A binder for this site on a DUF1273 family protein from Eubacteriales had a mixed surface to satisfy: a strand offering backbone hydrogen bonds, beside helices and loops where greasy side chains lay among polar and acidic ones. Covering such a patch means burying hydrocarbon without leaving polar groups stranded.

Target sequence: MQTKTCCVTGHRNISDQQLPLVKQQLQEAVQQAIADGYTRFLSGFANGADLIFAAVVADAKAQNPELLLEAAIPYEGRLNSKHADFYPLLQTCDSVYVACEQYVSSCFMKRNRYMVEASQRIIAVYDGRKSGGTFHTIRYAHKLEREIQFIRI

Starting nanobody: EVQLVESGGGLVQAGGSLRLSCAASGFTSSIRFTDWYRQAPGKQRVVVASITTADTTWYSNSVKGRFTISRDNAKNTVYLQMNSLKPEDTAVYYCAALAIIPSGPHLIKYWGQGTQVTVSS

All structures here were predicted, and every verdict on binding came from scoring those modelled interfaces, with nothing measured. Residues are numbered sequentially along each chain, not by an antibody scheme. Each mutant was made from the best design so far, the incumbent, and compared with it.

The first mutant had asparagine in place of Lys109, a CDR3 residue that grazed the target's Gln91. It was inferior by the score, and the start remained the incumbent. The model could not place it reliably, and so faint an original contact did little to explain why.

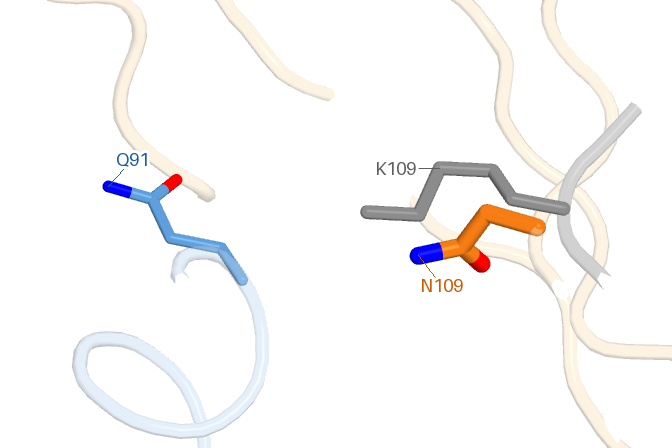
Asparagine (orange) in place of Lys109 (gray), with the target's Gln91 (blue). These views use one predicted model apiece and draw its polar contacts as dashes; only those that persist from model to model count as bonds in the text.

Isoleucine in place of Pro105 altered a CDR3 residue that rested on the target's Tyr97 and shared a backbone hydrogen bond with its Val98. By the model, this mutant was less likely to bind. No dependable pose emerged, but proline restricts the backbone and may have held the loop in shape for pairing with the strand.

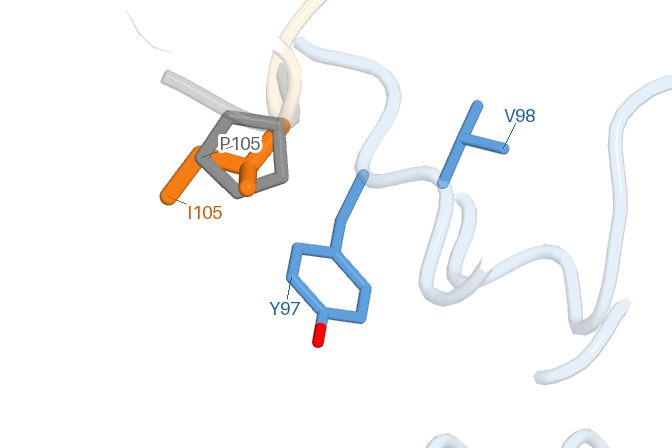
Isoleucine in place of Pro105, with the target's Tyr97 and Val98.

Next came tryptophan in place of Leu98, which lay in CDR3 against the target's Val96. This mutant was superior by the score and became the incumbent. The indole kept that contact and extended to the target's Cys93 and Ser95, probably covering surface that leucine was too small to reach.

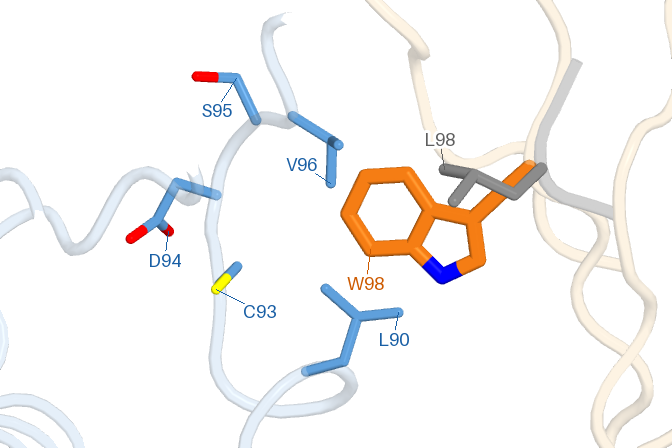
Tryptophan in place of Leu98, with the target's Leu90 and Cys93 through Val96.

With Trp98 carried forward, leucine went in place of Lys109, which now hydrogen-bonded to the backbone of the target's Gln91. The model rated binding less likely and settled on no clear pose. Leucine's side chain cannot donate a hydrogen bond and asparagine's is short, so the position may have needed both reach and a polar tip.

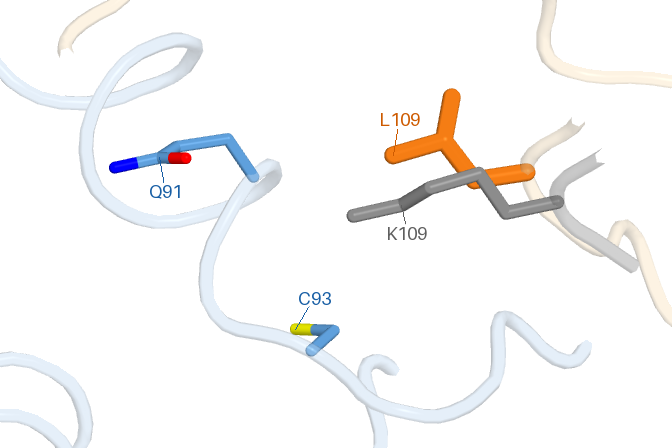
Leucine in place of Lys109, with the target's Gln91 and Cys93.

In CDR2, glutamate was tried in place of Thr52, a hydrogen-bond partner of the target's Asn80. The result was far inferior by the score. Without a trustworthy pose the cause was uncertain, though a longer, charged side chain could have been hard to accommodate where a small hydroxyl had sat.

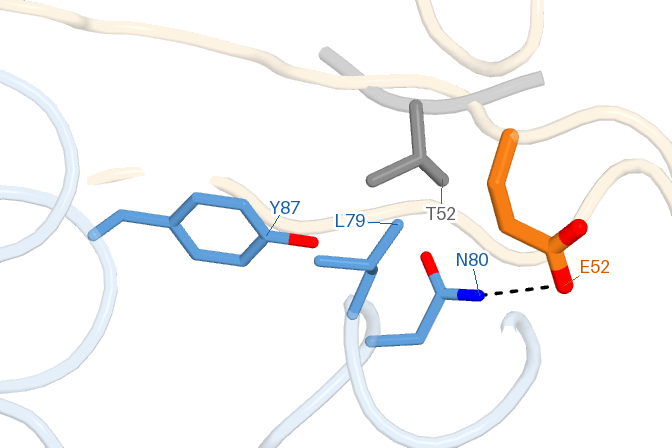
Glutamate in place of Thr52, with the target's Leu79, Asn80 and Tyr87.

One mutant combined glutamine in place of Arg32 with alanine in place of Ser50. The arginine, in CDR1, had formed a salt bridge with the target's Glu76, and the serine, in CDR2, had touched its Tyr87. The score was essentially unchanged, and neither mutation was kept. Gln32 lay against the target's Glu76 and Leu79, Ala50 still met Tyr87, and the binder's Trp98 lost contact with the target's Ser95. The salt bridge thus seemed dispensable here, although one mutation could have offset the other.

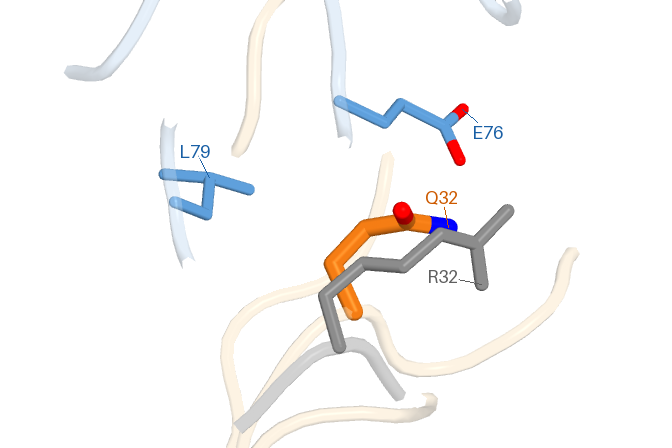
Glutamine in place of Arg32, with the target's Glu76 and Leu79.

Glutamine in place of Asp35 changed a CDR1 residue that had no consistent contact with the target. This mutant was more likely to bind, by the model, and took over as incumbent. Gln35 only brushed the target's Tyr87, but the binder's Phe33 now settled against that ring too. Removing a charge near the interface may have made the area cheaper to bury.

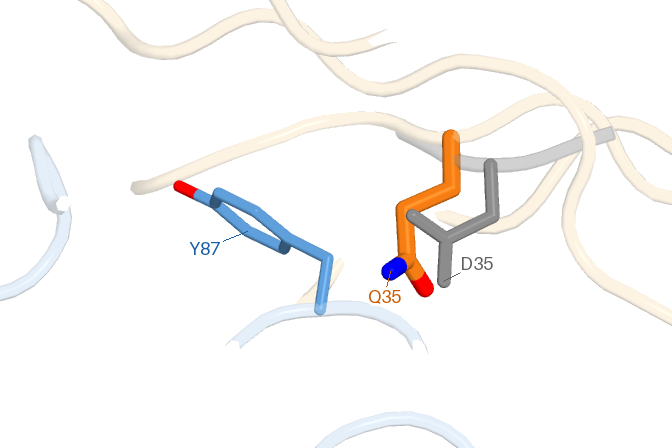
Glutamine in place of Asp35, with the target's Tyr87.

Proline was then put in place of Trp98, whose rings lay over the target's Ser95 and Val96. Predicted binding became far less likely, and no convincing complex formed. Proline lacks both the broad indole face and a backbone NH, so it probably cost packing and may have distorted the base of CDR3.

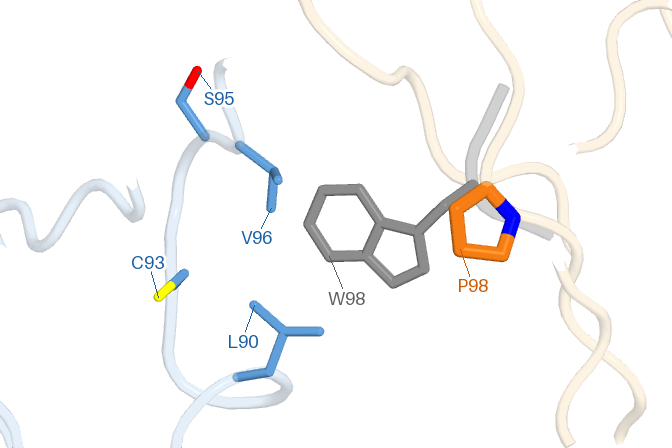
Proline in place of Trp98, with the target's Leu90, Cys93, Ser95 and Val96.

Asparagine in place of Lys109 came up again, now alongside the binder's Gln35 and Trp98, with the lysine just skimming the target's Gln91. The mutant was inferior to the incumbent by the score. Asn109 made no lasting contact with the target, consistent with its being too short.

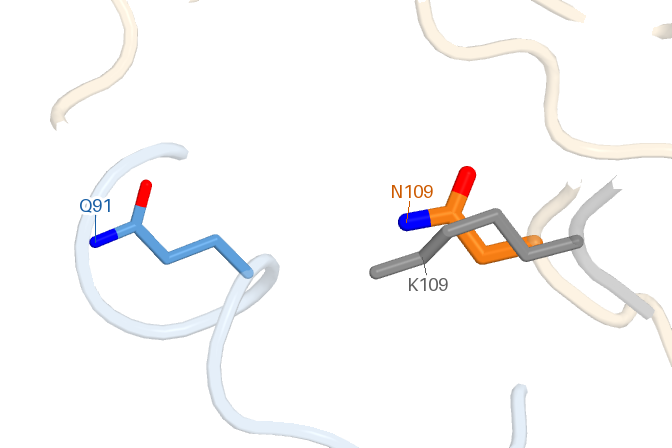
Asparagine in place of Lys109, with the target's Gln91.

Another mutant paired asparagine in place of Arg32, the salt-bridge partner of the target's Glu76, with leucine in place of His106. That CDR3 histidine had nestled against the target's Tyr97 and Tyr114, hydrogen-bonding to the latter. By the score, the pair was far inferior. Asn32 made a hydrogen bond to Glu76, while Leu106 kept only Tyr97. Losing the charge pair, the Tyr114 contact or both could have been responsible.

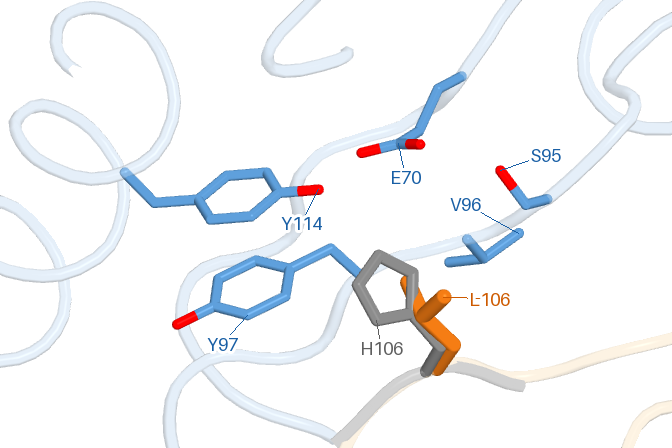
Leucine in place of His106, with the target's Glu70, Ser95, Val96, Tyr97 and Tyr114.

Methionine in place of Gln35, which lightly touched the target's Tyr87, arrived with phenylalanine in place of His106, the neighbour of its Tyr97 and Tyr114. The model found binding about as likely as before, so the incumbent stayed. Met35 leaned on Tyr87 as the binder's Phe33 lost that contact, and Phe106 met both of the histidine's tyrosines without the hydrogen bond. Gains and losses may have cancelled.

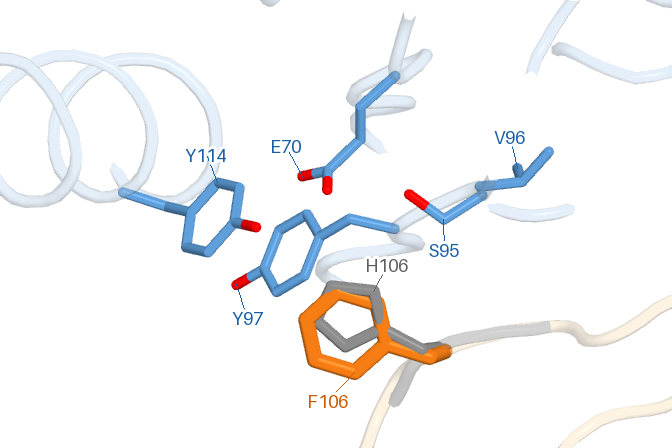
Phenylalanine in place of His106, with the target's Glu70, Ser95, Val96, Tyr97 and Tyr114.

Tyrosine in place of Arg32 changed only the residue salt-bridged to the target's Glu76. This mutant came out inferior by the score. Tyr32 hydrogen-bonded to Glu76 and rested against both it and the target's Leu79, but a rigid, neutral ring apparently did not make up for the flexible cation.

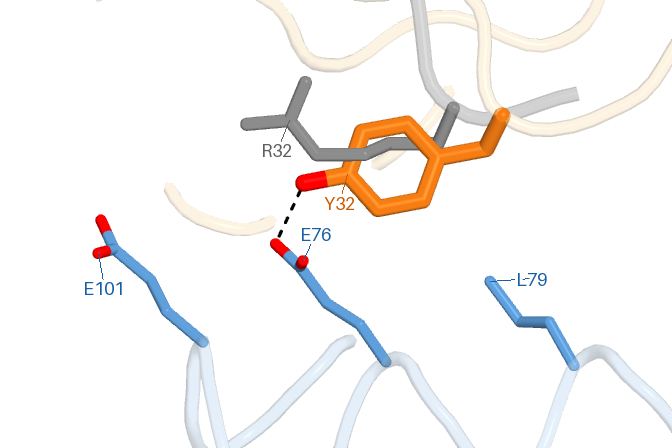
Tyrosine in place of Arg32, with the target's Glu76, Leu79 and Glu101.

Leucine went in place of both Arg32, which paired with the target's Glu76, and Pro105, which met its Tyr97 and Val98. The double mutant was less likely to bind, by the model. Leu32 touched the target's Glu76 and Leu79, and Leu105 preserved the proline's contacts, backbone bond included. An uncompensated carboxylate or a looser loop might have explained the drop, but the two could not be separated.

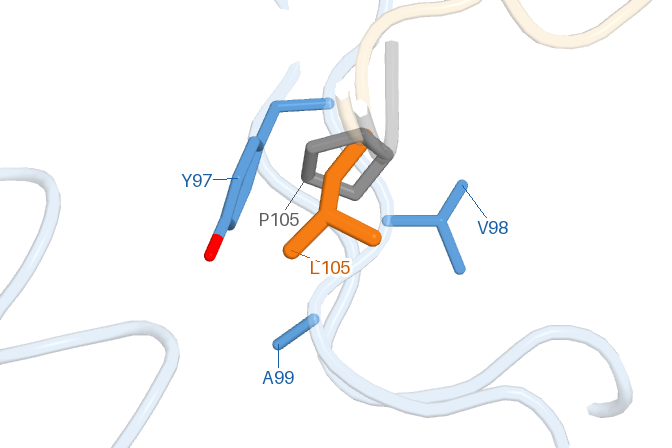
Leucine in place of Pro105, with the target's Tyr97, Val98 and Ala99.

Within CDR3, tyrosine in place of Ile100 was combined with methionine in place of His106. The isoleucine had scarcely reached the target's Glu76, while the histidine had engaged its Tyr97 and Tyr114. This mutant was far superior by the score, and both mutations passed into the incumbent. Tyr100 hydrogen-bonded to Glu76 and pressed against it and the target's Val98. Met106 gave up Tyr114 and lay across the target's Glu70, Ser95, Val96 and Tyr97. Broader coverage of the strands plausibly helped, as may the new hydrogen bond, but neither mutation was tested alone.

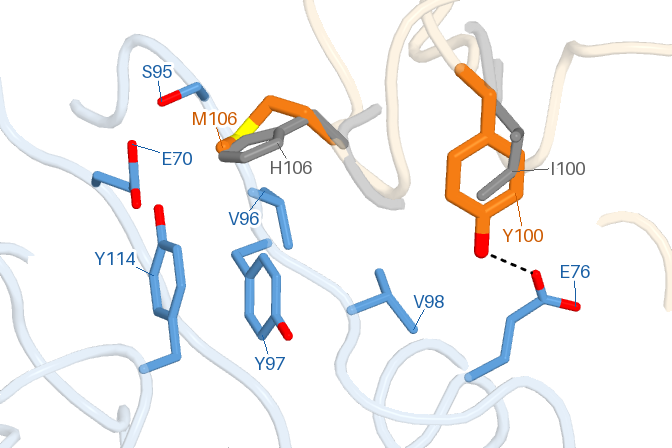
Methionine in place of His106 and tyrosine in place of Ile100, with the target's Glu70, Glu76, Ser95 through Val98, and Tyr114.

Isoleucine in place of Phe33 removed a CDR1 ring that touched the target's Leu79, Tyr87 and Leu90. The model judged this mutant more likely to bind, making it the incumbent. Ile33 retained only Leu79, yet the binder's Arg32, Thr52 and Trp98 gained contact with Leu79, Tyr87 and Leu90 respectively, while its Thr56 lost a hydrogen bond to the target's Asn80. The smaller side chain perhaps let its neighbours close in.

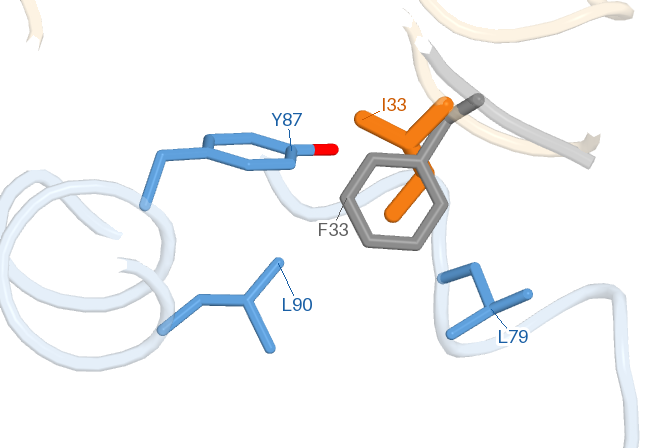
Isoleucine in place of Phe33, with the target's Leu79, Tyr87 and Leu90.

Leucine in place of Gln35 was tried with lysine in place of Pro105. The glutamine had grazed the target's Tyr87 and Leu90, and the proline still met its Tyr97 and Val98. The pair scored as inferior and was dropped. Lys105 kept the proline's contacts and added a hydrogen bond to the backbone of the target's Ala99. Leu35 only skimmed the target's Gln91, and the binder's Ser50 and Thr52 both came off Tyr87, a loss that may have outweighed the added bond.

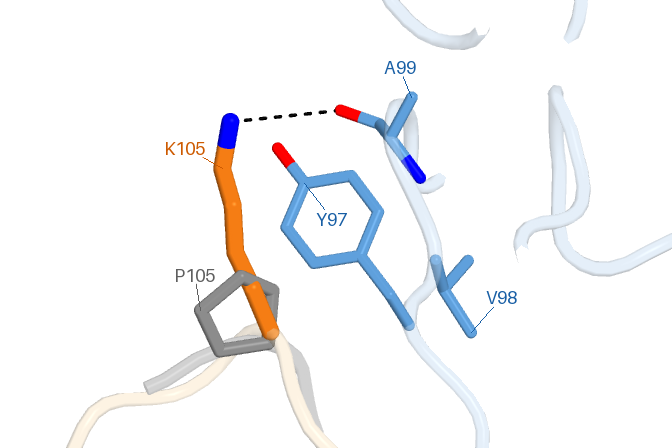
Lysine in place of Pro105, with the target's Tyr97, Val98 and Ala99.

The best design overall carried Ile33, Gln35, Trp98, Tyr100 and Met106. Its interface was confidently predicted, and by the model it was far more likely to bind than the start.

Final nanobody: EVQLVESGGGLVQAGGSLRLSCAASGFTSSIRITQWYRQAPGKQRVVVASITTADTTWYSNSVKGRFTISRDNAKNTVYLQMNSLKPEDTAVYYCAAWAYIPSGPMLIKYWGQGTQVTVSS

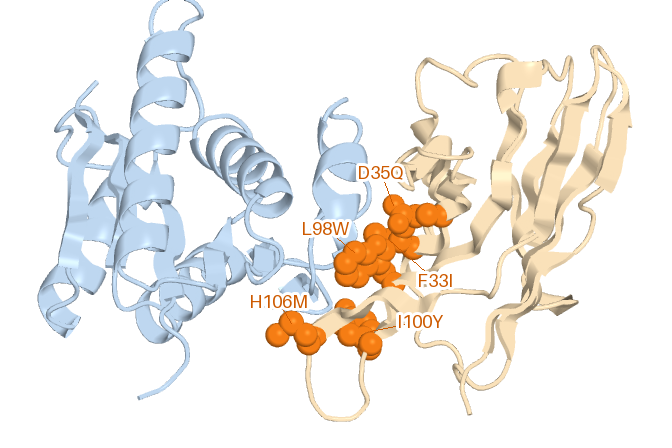
The whole final complex, with the target pale blue, the binder pale orange and side chains that differ from the start as orange spheres.

Taken together, the predictions favored a CDR3 paired with the target's strand, the binder's Pro105 and Leu107 making backbone hydrogen bonds to the target's Val98 and Val96. Around that pairing they preferred a large aromatic at binder position 98 and, as a pair, a hydrogen-bonding tyrosine at 100 and a flexible methionine at 106. Facing the helices, they favored isoleucine over phenylalanine at 33 and neutral glutamine over aspartate at 35. The binder's Tyr37 and Val47 on the target's Gln91, and its Trp58 on the target's Tyr87 and Pro88, also formed part of the interface but were never varied.

Nothing tried improved on the binder's Arg32 opposite the target's Glu76, small polar Thr52 beside its Asn80, or long Lys109 reaching the backbone of its Gln91. The changes to avoid, by these predictions, were glutamate at 52, proline at 98, tyrosine at 32, shorter neutral side chains at 109, and the replacements tried for Pro105.